The target is the putative mRNA interferase YoeB from Capnocytophaga.

Target sequence: MDTSEIELFSVQISQEALEDLKIVNKSGTPAVKKKIERIIQELQIAPEKGVGAPELLKGKEGQVWSRTLNKKDRIVYEVIEDEKMVIISQFLGHYEDK

Starting nanobody, numbered sequentially along the chain: EVQLVESGGGLVQPGGSLRLSCAASRFTISIYYMYWVRQAPGKGLEWVSEIDNLDDDTKYPDSVKGRFTISRDNAKNTLYLQMNSLRPEDTAVYYCAASLFDYDSTPSGGDFAYRGQGTLVTVSS

Backbone model:
Amino acid sequence: MDTSEIELFSVQISQEALEDLKIVNKSGTPAVKKKIERIIQELQIAPEKGVGAPELLKGKEGQVWSRTLNKKDRIVYEVIEDEKMVIISQFLGHYEDK
Amino acid sequence: EVQLVESGGGLVQPGGSLRLSCAASRFTISIYYMYWVRQAPGKGLEWVSEIDNLDDDTKYPDSVKGRFTISRDNAKNTLYLQMNSLRPEDTAVYYCAASLFDYDSTPSGGDFAYRGQGTLVTVSS
């Protein structure tokens, strides 16, 4: 992990994302679990850098990012810079159209 | 900075009680499985309690069941371990730890996302 510029963020997880975590806990592979924990550690240091090809999502208000977990699933999170906070809204991908 | 800071350790007589605290900063303990683990001198890590991240269900190995109680105060972002009926074999450095996932209360790989620096508990006459 490259930490050449450190910005310390608190990481919060929405209620919807907690439900996704329950699914991962029950049926996720060890590799996916380790990747999620790695990503959350990276979000605290530099939300824009790290594993899973961090990508700023267009058309969203604010700083909404995604990172790839596997072929189907992504972590979606918002970076709130002035509060030094990241809010994770999703761990499982966009399987459900809304 | 993310930190877990343990406190409350000390010297206590056999049969005595201690309450350990673990204060977390810059992350929310309520979303994590939280653990107390201990390491006696010259030994590996031994899991001693777990509290889950949704229902606050608790688990203990037989060696401490009935004597130790894990709890947390999410408003204070603090984890606790109440230790009663302490025995000399409970002497160890006690660490709090966190993981997003339940690893069957077996910390064999050090798979915790975070772990503190520890607080020493000595149980001796």
């Amino acid at each position: 992990m490259d930490t050449s510029e450190i910005e310390l963020f608190s990481v919060q997880i929405s209620q919807e994302a907690l439900e996704d975590l329950k699914i991962v806990n029950k049926s996720g592979t060890p590799a996916v679990k380790k990747k999620i924990e790695r990503i959350i550690q990276e979000l605290q240091i530099a939300p824009e850098k790290g594993v899973g090809a961090p990508e700023l999502l267009k058309g969203k208000e604010g700083q909404v990012w995604s990172r790839t977990l596997n072929k189907k699933d992504r972590i979606v999170y918002e970076v709130i810079e002035d509060e030094k906070m990241v809010i994770i809204s999703q761990f499982l991908g966009h399987y459900e159209d809304k | 900075e993310v930190q877990l800071v343990e406190s409350g350790g000390g010297l206590v007589q056999p049969g005595g009680s201690l309450r350990l605290s673990c204060a977390a900063s810059r992350f929310t303990i309520s979303i994590y499985y939280m653990y107390w683990v201990r390491q006696a001198p010259g030994k590996g890590l031994e899991w001693v309690s777990e509290i889950d991240n949704l229902d606050d269900d608790t688990k203990y190995p037989d060696s401490v069941k009935g004597r130790f109680t894990i709890s947390r105060d999410n408003a204070k972002n603090t984890l606790y371990l109440q230790m009663n009926s302490l025995r000399p074999e409970d002497t160890a450095v006690y660490y709090c730890a966190a993981s997003l996932f339940d690893y069957d209360s077996t910390p064999s790989g050090g798979d915790f996302a975070y772990r503190g620096q520890g607080t020493l508990v000595t149980v001796s006459s």

All structures and binding outcomes described here are computed predictions, not experimental measurements.

## Variant 1

Q: Which word fits predicted binding after Phe101Trp + Ala113Arg, stronger or weaker?

A: Neither; it about equals the starting design, which remains the parent. In CDR3, Trp101 keeps the phenylalanine's contacts with target Leu21, Val24, Asn25, Lys33, Ile36 and Glu37, so this helical patch appears to accept a larger ring. It adds a hydrogen bond to Glu37, but the binder's Leu100 backbone loses its own. Arg113 lies against target Gln41 and bonds to it, as the alanine backbone does in the parent.

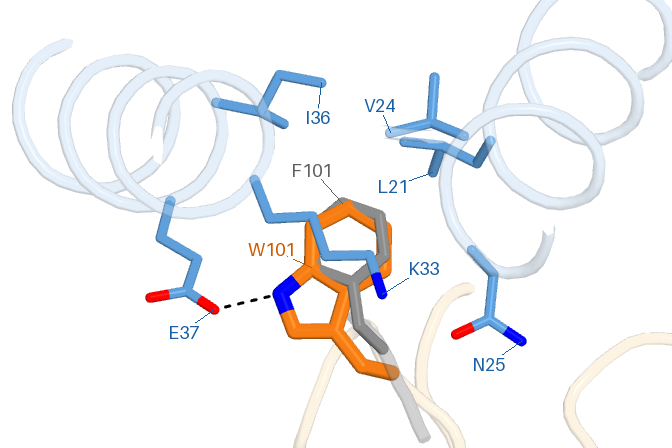
Phe101Trp, with the old side chain gray, the new one orange, and target Leu21, Val24, Asn25, Lys33, Ile36 and Glu37 blue. Dashes in these pictures mark polar contacts in a single prediction; the discussion ignores those that don't recur across predictions.

## Variant 2

Q: Is Ile31Arg + Phe101Tyr predicted to bind more strongly or weakly than the parent?

A: Far more weakly, with no reliable placement on the target. The parent's Ile31, in CDR1, rests against target Ile13 and Leu18. A charge there, or a hydroxyl on ring 101, may suit these nonpolar surfaces poorly, but the effects cannot be separated.

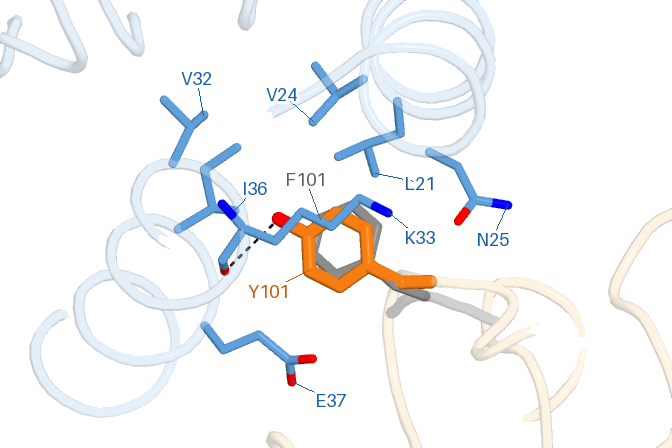
Phe101Tyr among target Leu21, Val24, Val32, Ile36 and Glu37.

## Variant 3

Q: Does Ile31Pro + Ala113Gly give the target a stronger predicted partner?

A: No, an equivalent one, so the parent stays. Pro31 keeps target Leu18 but loses Ile13, and the backbone at 113 trades its bond to target Gln41 for bonds to Glu37 and Gln44. The binder shifts, bonding its Gln3 and Arg26 to the target backbone, while its Glu1 nears the like-charged target Glu7. Gains and losses may cancel.

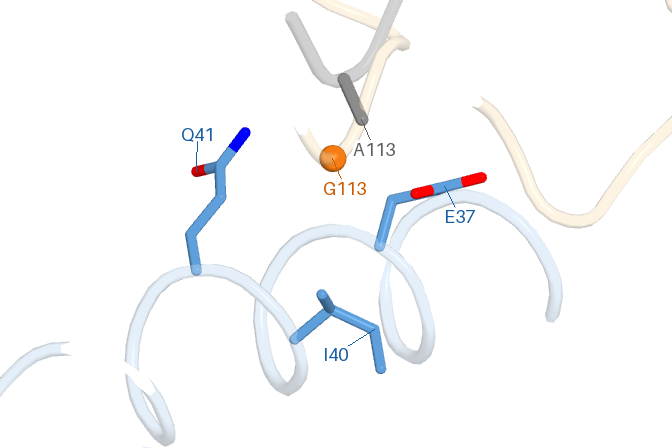
Ala113Gly beside target Glu37, Ile40 and Gln41.

## Variant 4

Q: Where does Leu100Tyr + Tyr114Val land relative to the parent?

A: Below it in predicted binding, and its position on the target is uncertain. In the parent's CDR3, Leu100 nestles against target Glu37 and Ile40, and Tyr114 hydrogen-bonds to target Gln44. Tyrosine may be too bulky at 100, and valine's side chain cannot hydrogen-bond; either could be responsible.

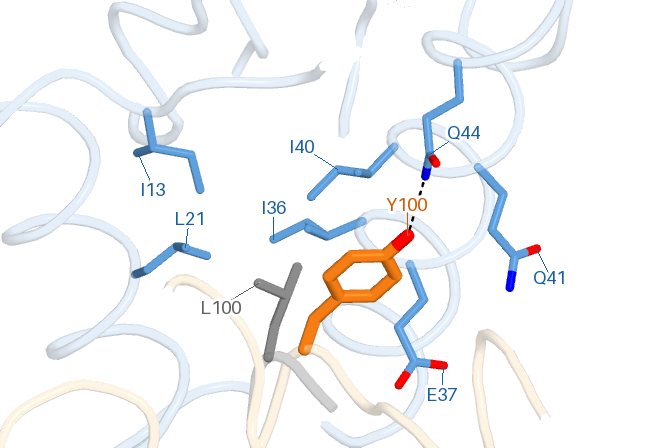
Leu100Tyr among target Ile13, Leu21, Glu37 and Ile40.

## Variant 5

Q: Tighter or looser predicted binding after Phe101Ile?

A: Looser, and no dependable binding arrangement emerges. Isoleucine is still hydrophobic, so that property alone seems insufficient. Its short, branched side chain probably cannot span the target surface from Leu21 to Glu37 as the flat ring does.

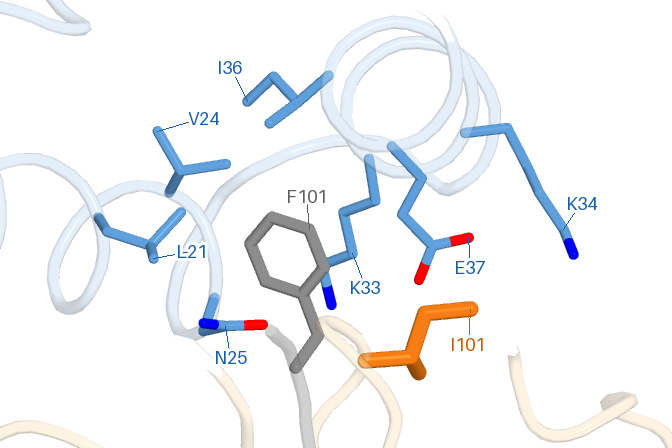
Phe101Ile with target Leu21, Val24, Lys33, Ile36 and Glu37.

## Variant 6

Q: Stronger or weaker: which describes modelled binding with Tyr33Arg + Tyr114Pro?

A: Neither; it is about equal, and the parent is kept. Arg33 only grazes target Asn25 and Pro114 makes no lasting contact, so the tyrosine hydrogen bonds to target Asn25 and Gln44 appear dispensable. Elsewhere, binder Ile31 gains contact with target Val11, and binder Tyr103 bonds to target Glu37 as the Leu100 backbone lets go.

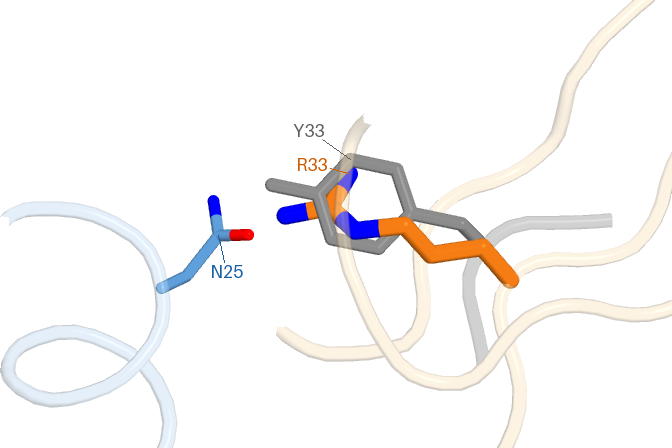
Tyr33Arg beside target Asn25.

## Variant 7

Q: Is Tyr33Gln + Phe101Val expected to be a stronger or weaker binder than the parent?

A: Weaker, with no well-defined complex. Valine probably covers less of the target's helical patch than phenylalanine, and glutamine may miss the bond to target Asn25. Variants 5 and 6 make the lost ring at 101 the likelier cause, though this pair does not isolate it.

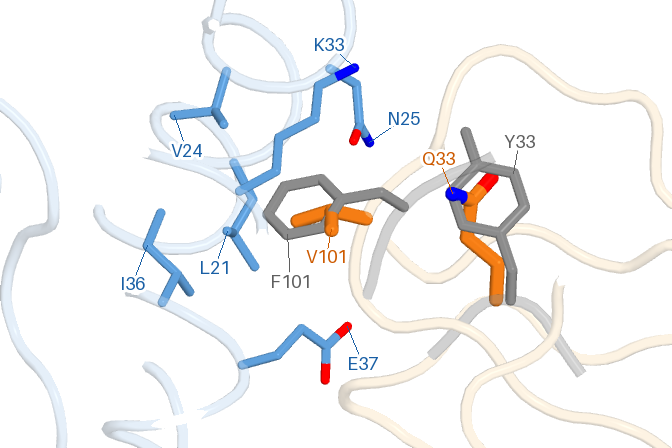
Tyr33Gln + Phe101Val with target Leu21, Val24, Asn25 and Ile36.

## Variant 8

Q: Would Phe101Lys give the target a stronger partner than the parent?

A: No, a far weaker one is predicted, and its placement is unreliable. Lysine removes the ring and would bring a positive charge beside target Val24, Ile36 and Lys33. Burying that charge near another lysine plausibly costs more than losing the ring alone.

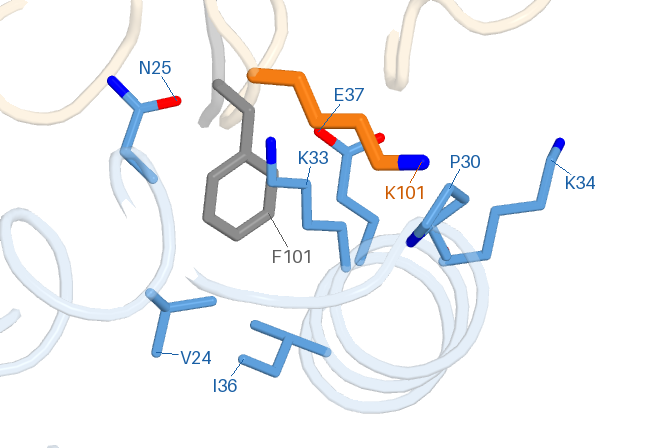
Phe101Lys, laid onto the parent's pose, with target Val24, Lys33, Lys34 and Ile36.

## Variant 9

Q: Relative to the parent, where does Thr28Ser + Phe112Tyr land?

A: Above it in predicted binding, and it becomes the parent. In CDR1, Thr28 brushes target Val11, whereas Ser28 brushes Gln44. In CDR3, Phe112 skims target Glu37, whereas Tyr112 has no consistent contact. These marginal contacts do not explain the gain.

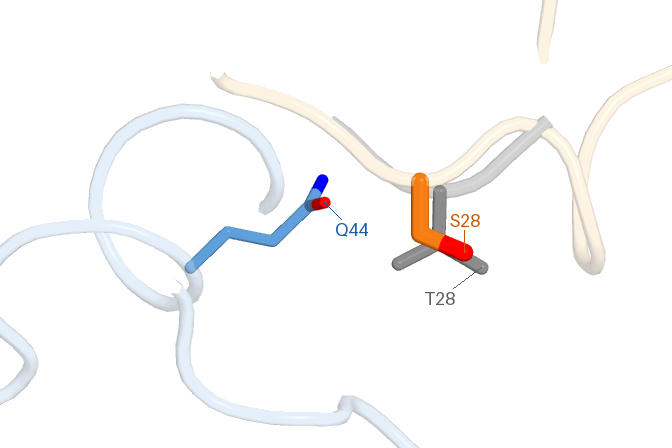
Thr28Ser near target Gln44, with the old binder laid onto the new pose.

## Variant 10

Q: Is modelled binding tighter or looser after Ile31Asp + Asp57Ser?

A: Tighter, and both substitutions carry forward. Ile31 meets target Val11 in this parent, while Asp31 rests against Leu18; position 57, in CDR2, has no steady contact either way. The binder shifts: its Gln3 bonds to target Gln44, its Arg26 bonds to the target's Leu8 backbone and lies against Ser10, and its Leu100 stops pressing on target Glu37. The new seating may explain the gain, but neither substitution can be credited alone.

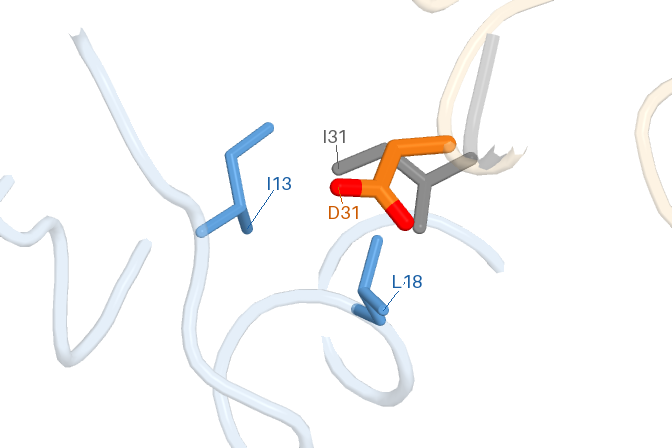
Ile31Asp near target Ile13 and Leu18, with the old binder laid onto the new pose.

## Variant 11

Q: Which word suits predicted binding for Arg26Asn + Tyr33Leu, stronger or weaker?

A: Weaker, by a wide margin, with no trustworthy pose. The parent's Arg26, in CDR1, lies along target Ser10 and bonds to the backbones of Leu8 and Val11. Asparagine probably lacks the reach to Leu8, and Leu33 cannot keep the side-chain bond to target Asn25. Since variant 6 tolerates losing Tyr33, suspicion leans toward position 26.

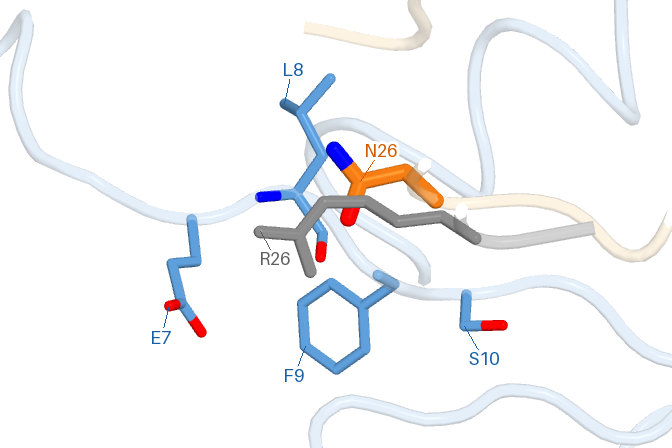
Arg26Asn beside target Glu7, Leu8, Phe9 and Ser10.

## Variant 12

Q: Is Asp31Gln + Tyr112Phe a stronger or weaker predicted binder than the parent?

A: Neither, about on par, so it is not adopted. Gln31 retains target Leu18 and adds a hydrogen bond to the Ile13 backbone, without evident net benefit. Residue 112 now bonds to target Gln41 through its backbone in both parent and variant, which needs no ring hydroxyl.

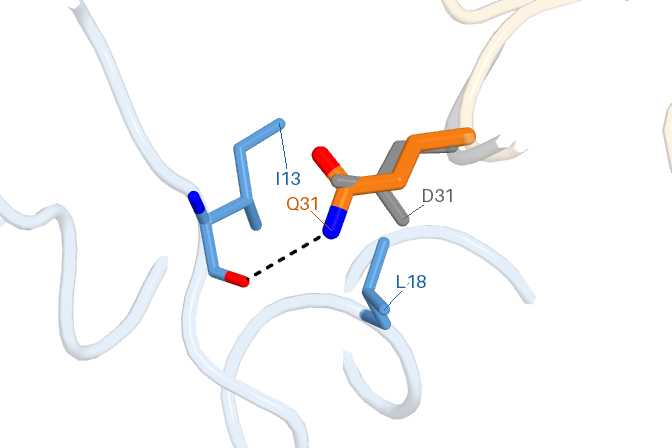
Asp31Gln beside target Ile13 and Leu18.

## Variant 13

Q: Does the target gain a stronger partner with Arg26Glu + Ser99Asn?

A: No, a much weaker one is predicted, with no settled orientation. Glu26 would put a negative charge near target Glu7, and its side chain cannot donate a bond to the Leu8 backbone. In CDR3, the larger Asn99 may disturb serine's hydrogen bond to target Glu37. Either or both could matter.

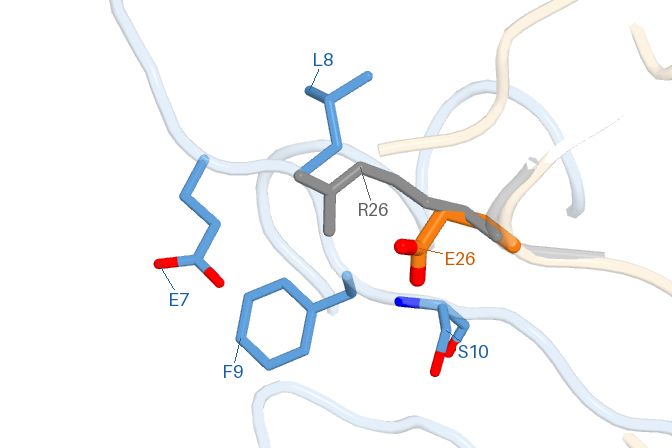
Arg26Glu, laid onto the parent's pose, with target Glu7, Leu8, Phe9 and Ser10.

## Variant 14

Q: Where does Leu100Asn + Asp111Asn stand against the parent?

A: Far below it in predicted binding, and the complex is poorly defined. This parent's Leu100 sits among target Ile13, Leu21 and Ile40, while its Asp111 only fringes target Lys34 and Glu37. A polar amide in that hydrophobic cluster seems the likelier problem, although the lost charge at 111 may contribute.

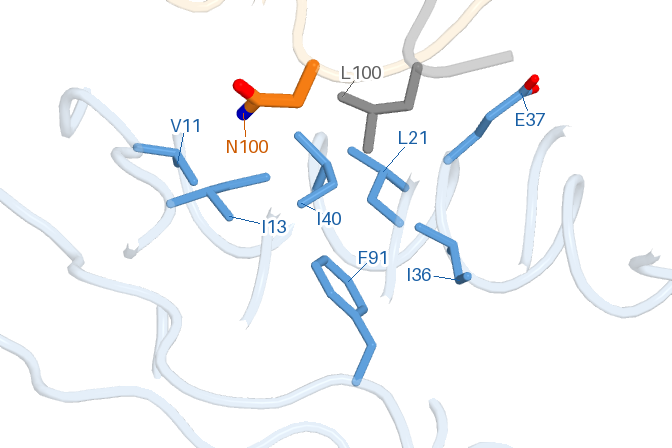
Leu100Asn among target Ile13, Leu21, Ile40 and Phe91.

## Variant 15

Q: Tighter or looser computed binding after Leu100Met?

A: Much looser. Yet methionine, like leucine, contacts target Ile13, Leu21 and Ile40 and keeps the backbone bond to Glu37, so the contacts do not explain the drop. Leucine's branched shape may simply fit better than a flexible, unbranched chain.

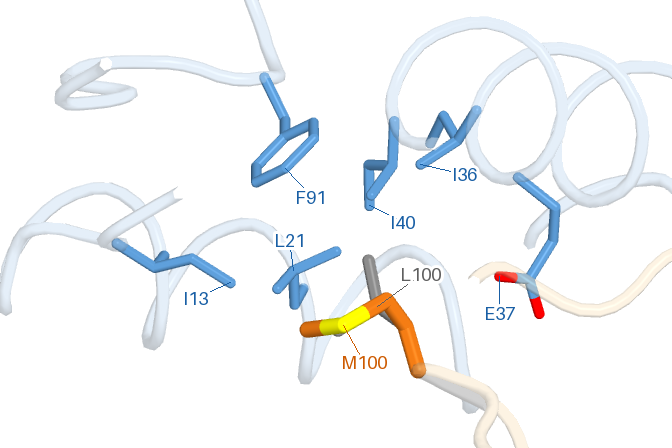
Leu100Met among target Ile13, Leu21, Glu37 and Ile40.

## Variant 16

Q: Pick the word for predicted binding with Tyr32Phe: stronger or weaker?

A: Stronger, making this the new parent. Removing the hydroxyl in CDR1 reduces close contact with target Ile13 to a light touch. Binder Glu1 and Arg26 gain contacts with target Leu8, and the Arg26 backbone bonds to target Gln44, while binder Ala113 loses target Glu37, Ile40 and Gln44. The benefit may therefore be indirect, through how neighbouring segments settle.

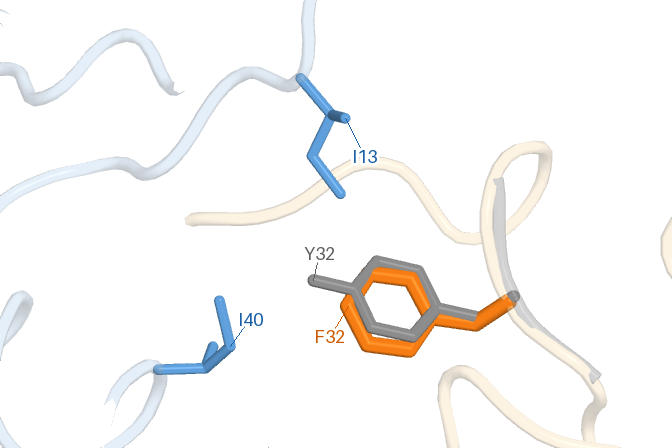
Tyr32Phe near target Ile13 and Ile40.

## Variant 17

Q: Is Asp102Leu modelled as a stronger or weaker binder than the parent?

A: Far weaker, so the parent stands. This CDR3 residue keeps its backbone bond to target Asn25. Farther away, binder Glu1 loses bonds to target Ser4 and Leu8, and binder Arg26 its bond to Gln44, although binder Ala113 regains target Glu37 and Ile40. The local contact offers no explanation; aspartate may help shape the loop or complement nearby target lysines.

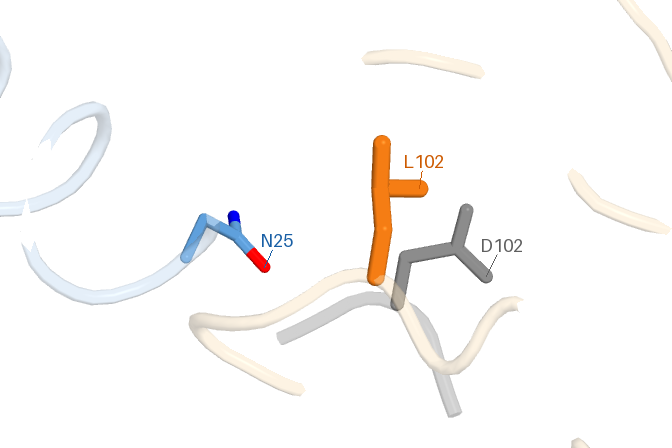
Asp102Leu beside target Asn25.

## The final design

The best design is variant 16, which carries Thr28Ser + Ile31Asp + Tyr32Phe + Asp57Ser + Phe112Tyr and is predicted to bind far better than the start, with a confidently modelled interface.

Final sequence: EVQLVESGGGLVQPGGSLRLSCAASRFSISDFYMYWVRQAPGKGLEWVSEIDNLDDSTKYPDSVKGRFTISRDNAKNTLYLQMNSLRPEDTAVYYCAASLFDYDSTPSGGDYAYRGQGTLVTVSS

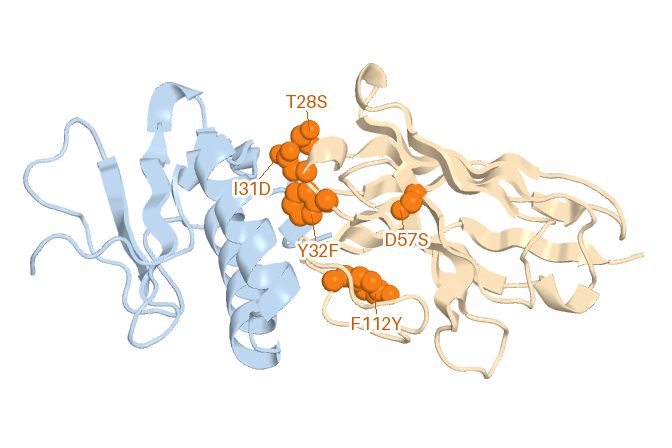
The whole final complex, with the target pale blue, the binder pale orange and side chains that differ from the start as orange spheres.

## What this target wants

The predictions favor a hydrophobic core in CDR3: leucine at 100 against target Leu21 and Ile40, and a large aromatic ring at 101 across target Leu21, Val24 and Ile36. Phenylalanine serves there, and tryptophan appears tolerated. Around this core, binder Ser99 and Tyr103 hydrogen-bond to target Glu37, and aspartate is favored over leucine at 102, even though its bond to target Asn25 uses the backbone.

Binder Arg26 appears to be a second anchor, its long, positive side chain lying along target Leu8 and Ser10 and forming a salt bridge with Glu7 in the final model. Positions 31, 33, 113 and 114 accept some substitutions. The predicted gains come from changes outside the core, of which only phenylalanine at 32 is shown to help on its own.

The predictions disfavor isoleucine or lysine at 101, methionine at 100 and leucine at 102. With less certainty, because the substitutions come in pairs, they also argue against valine or tyrosine at 101, asparagine or tyrosine at 100, and a short or acidic replacement for Arg26.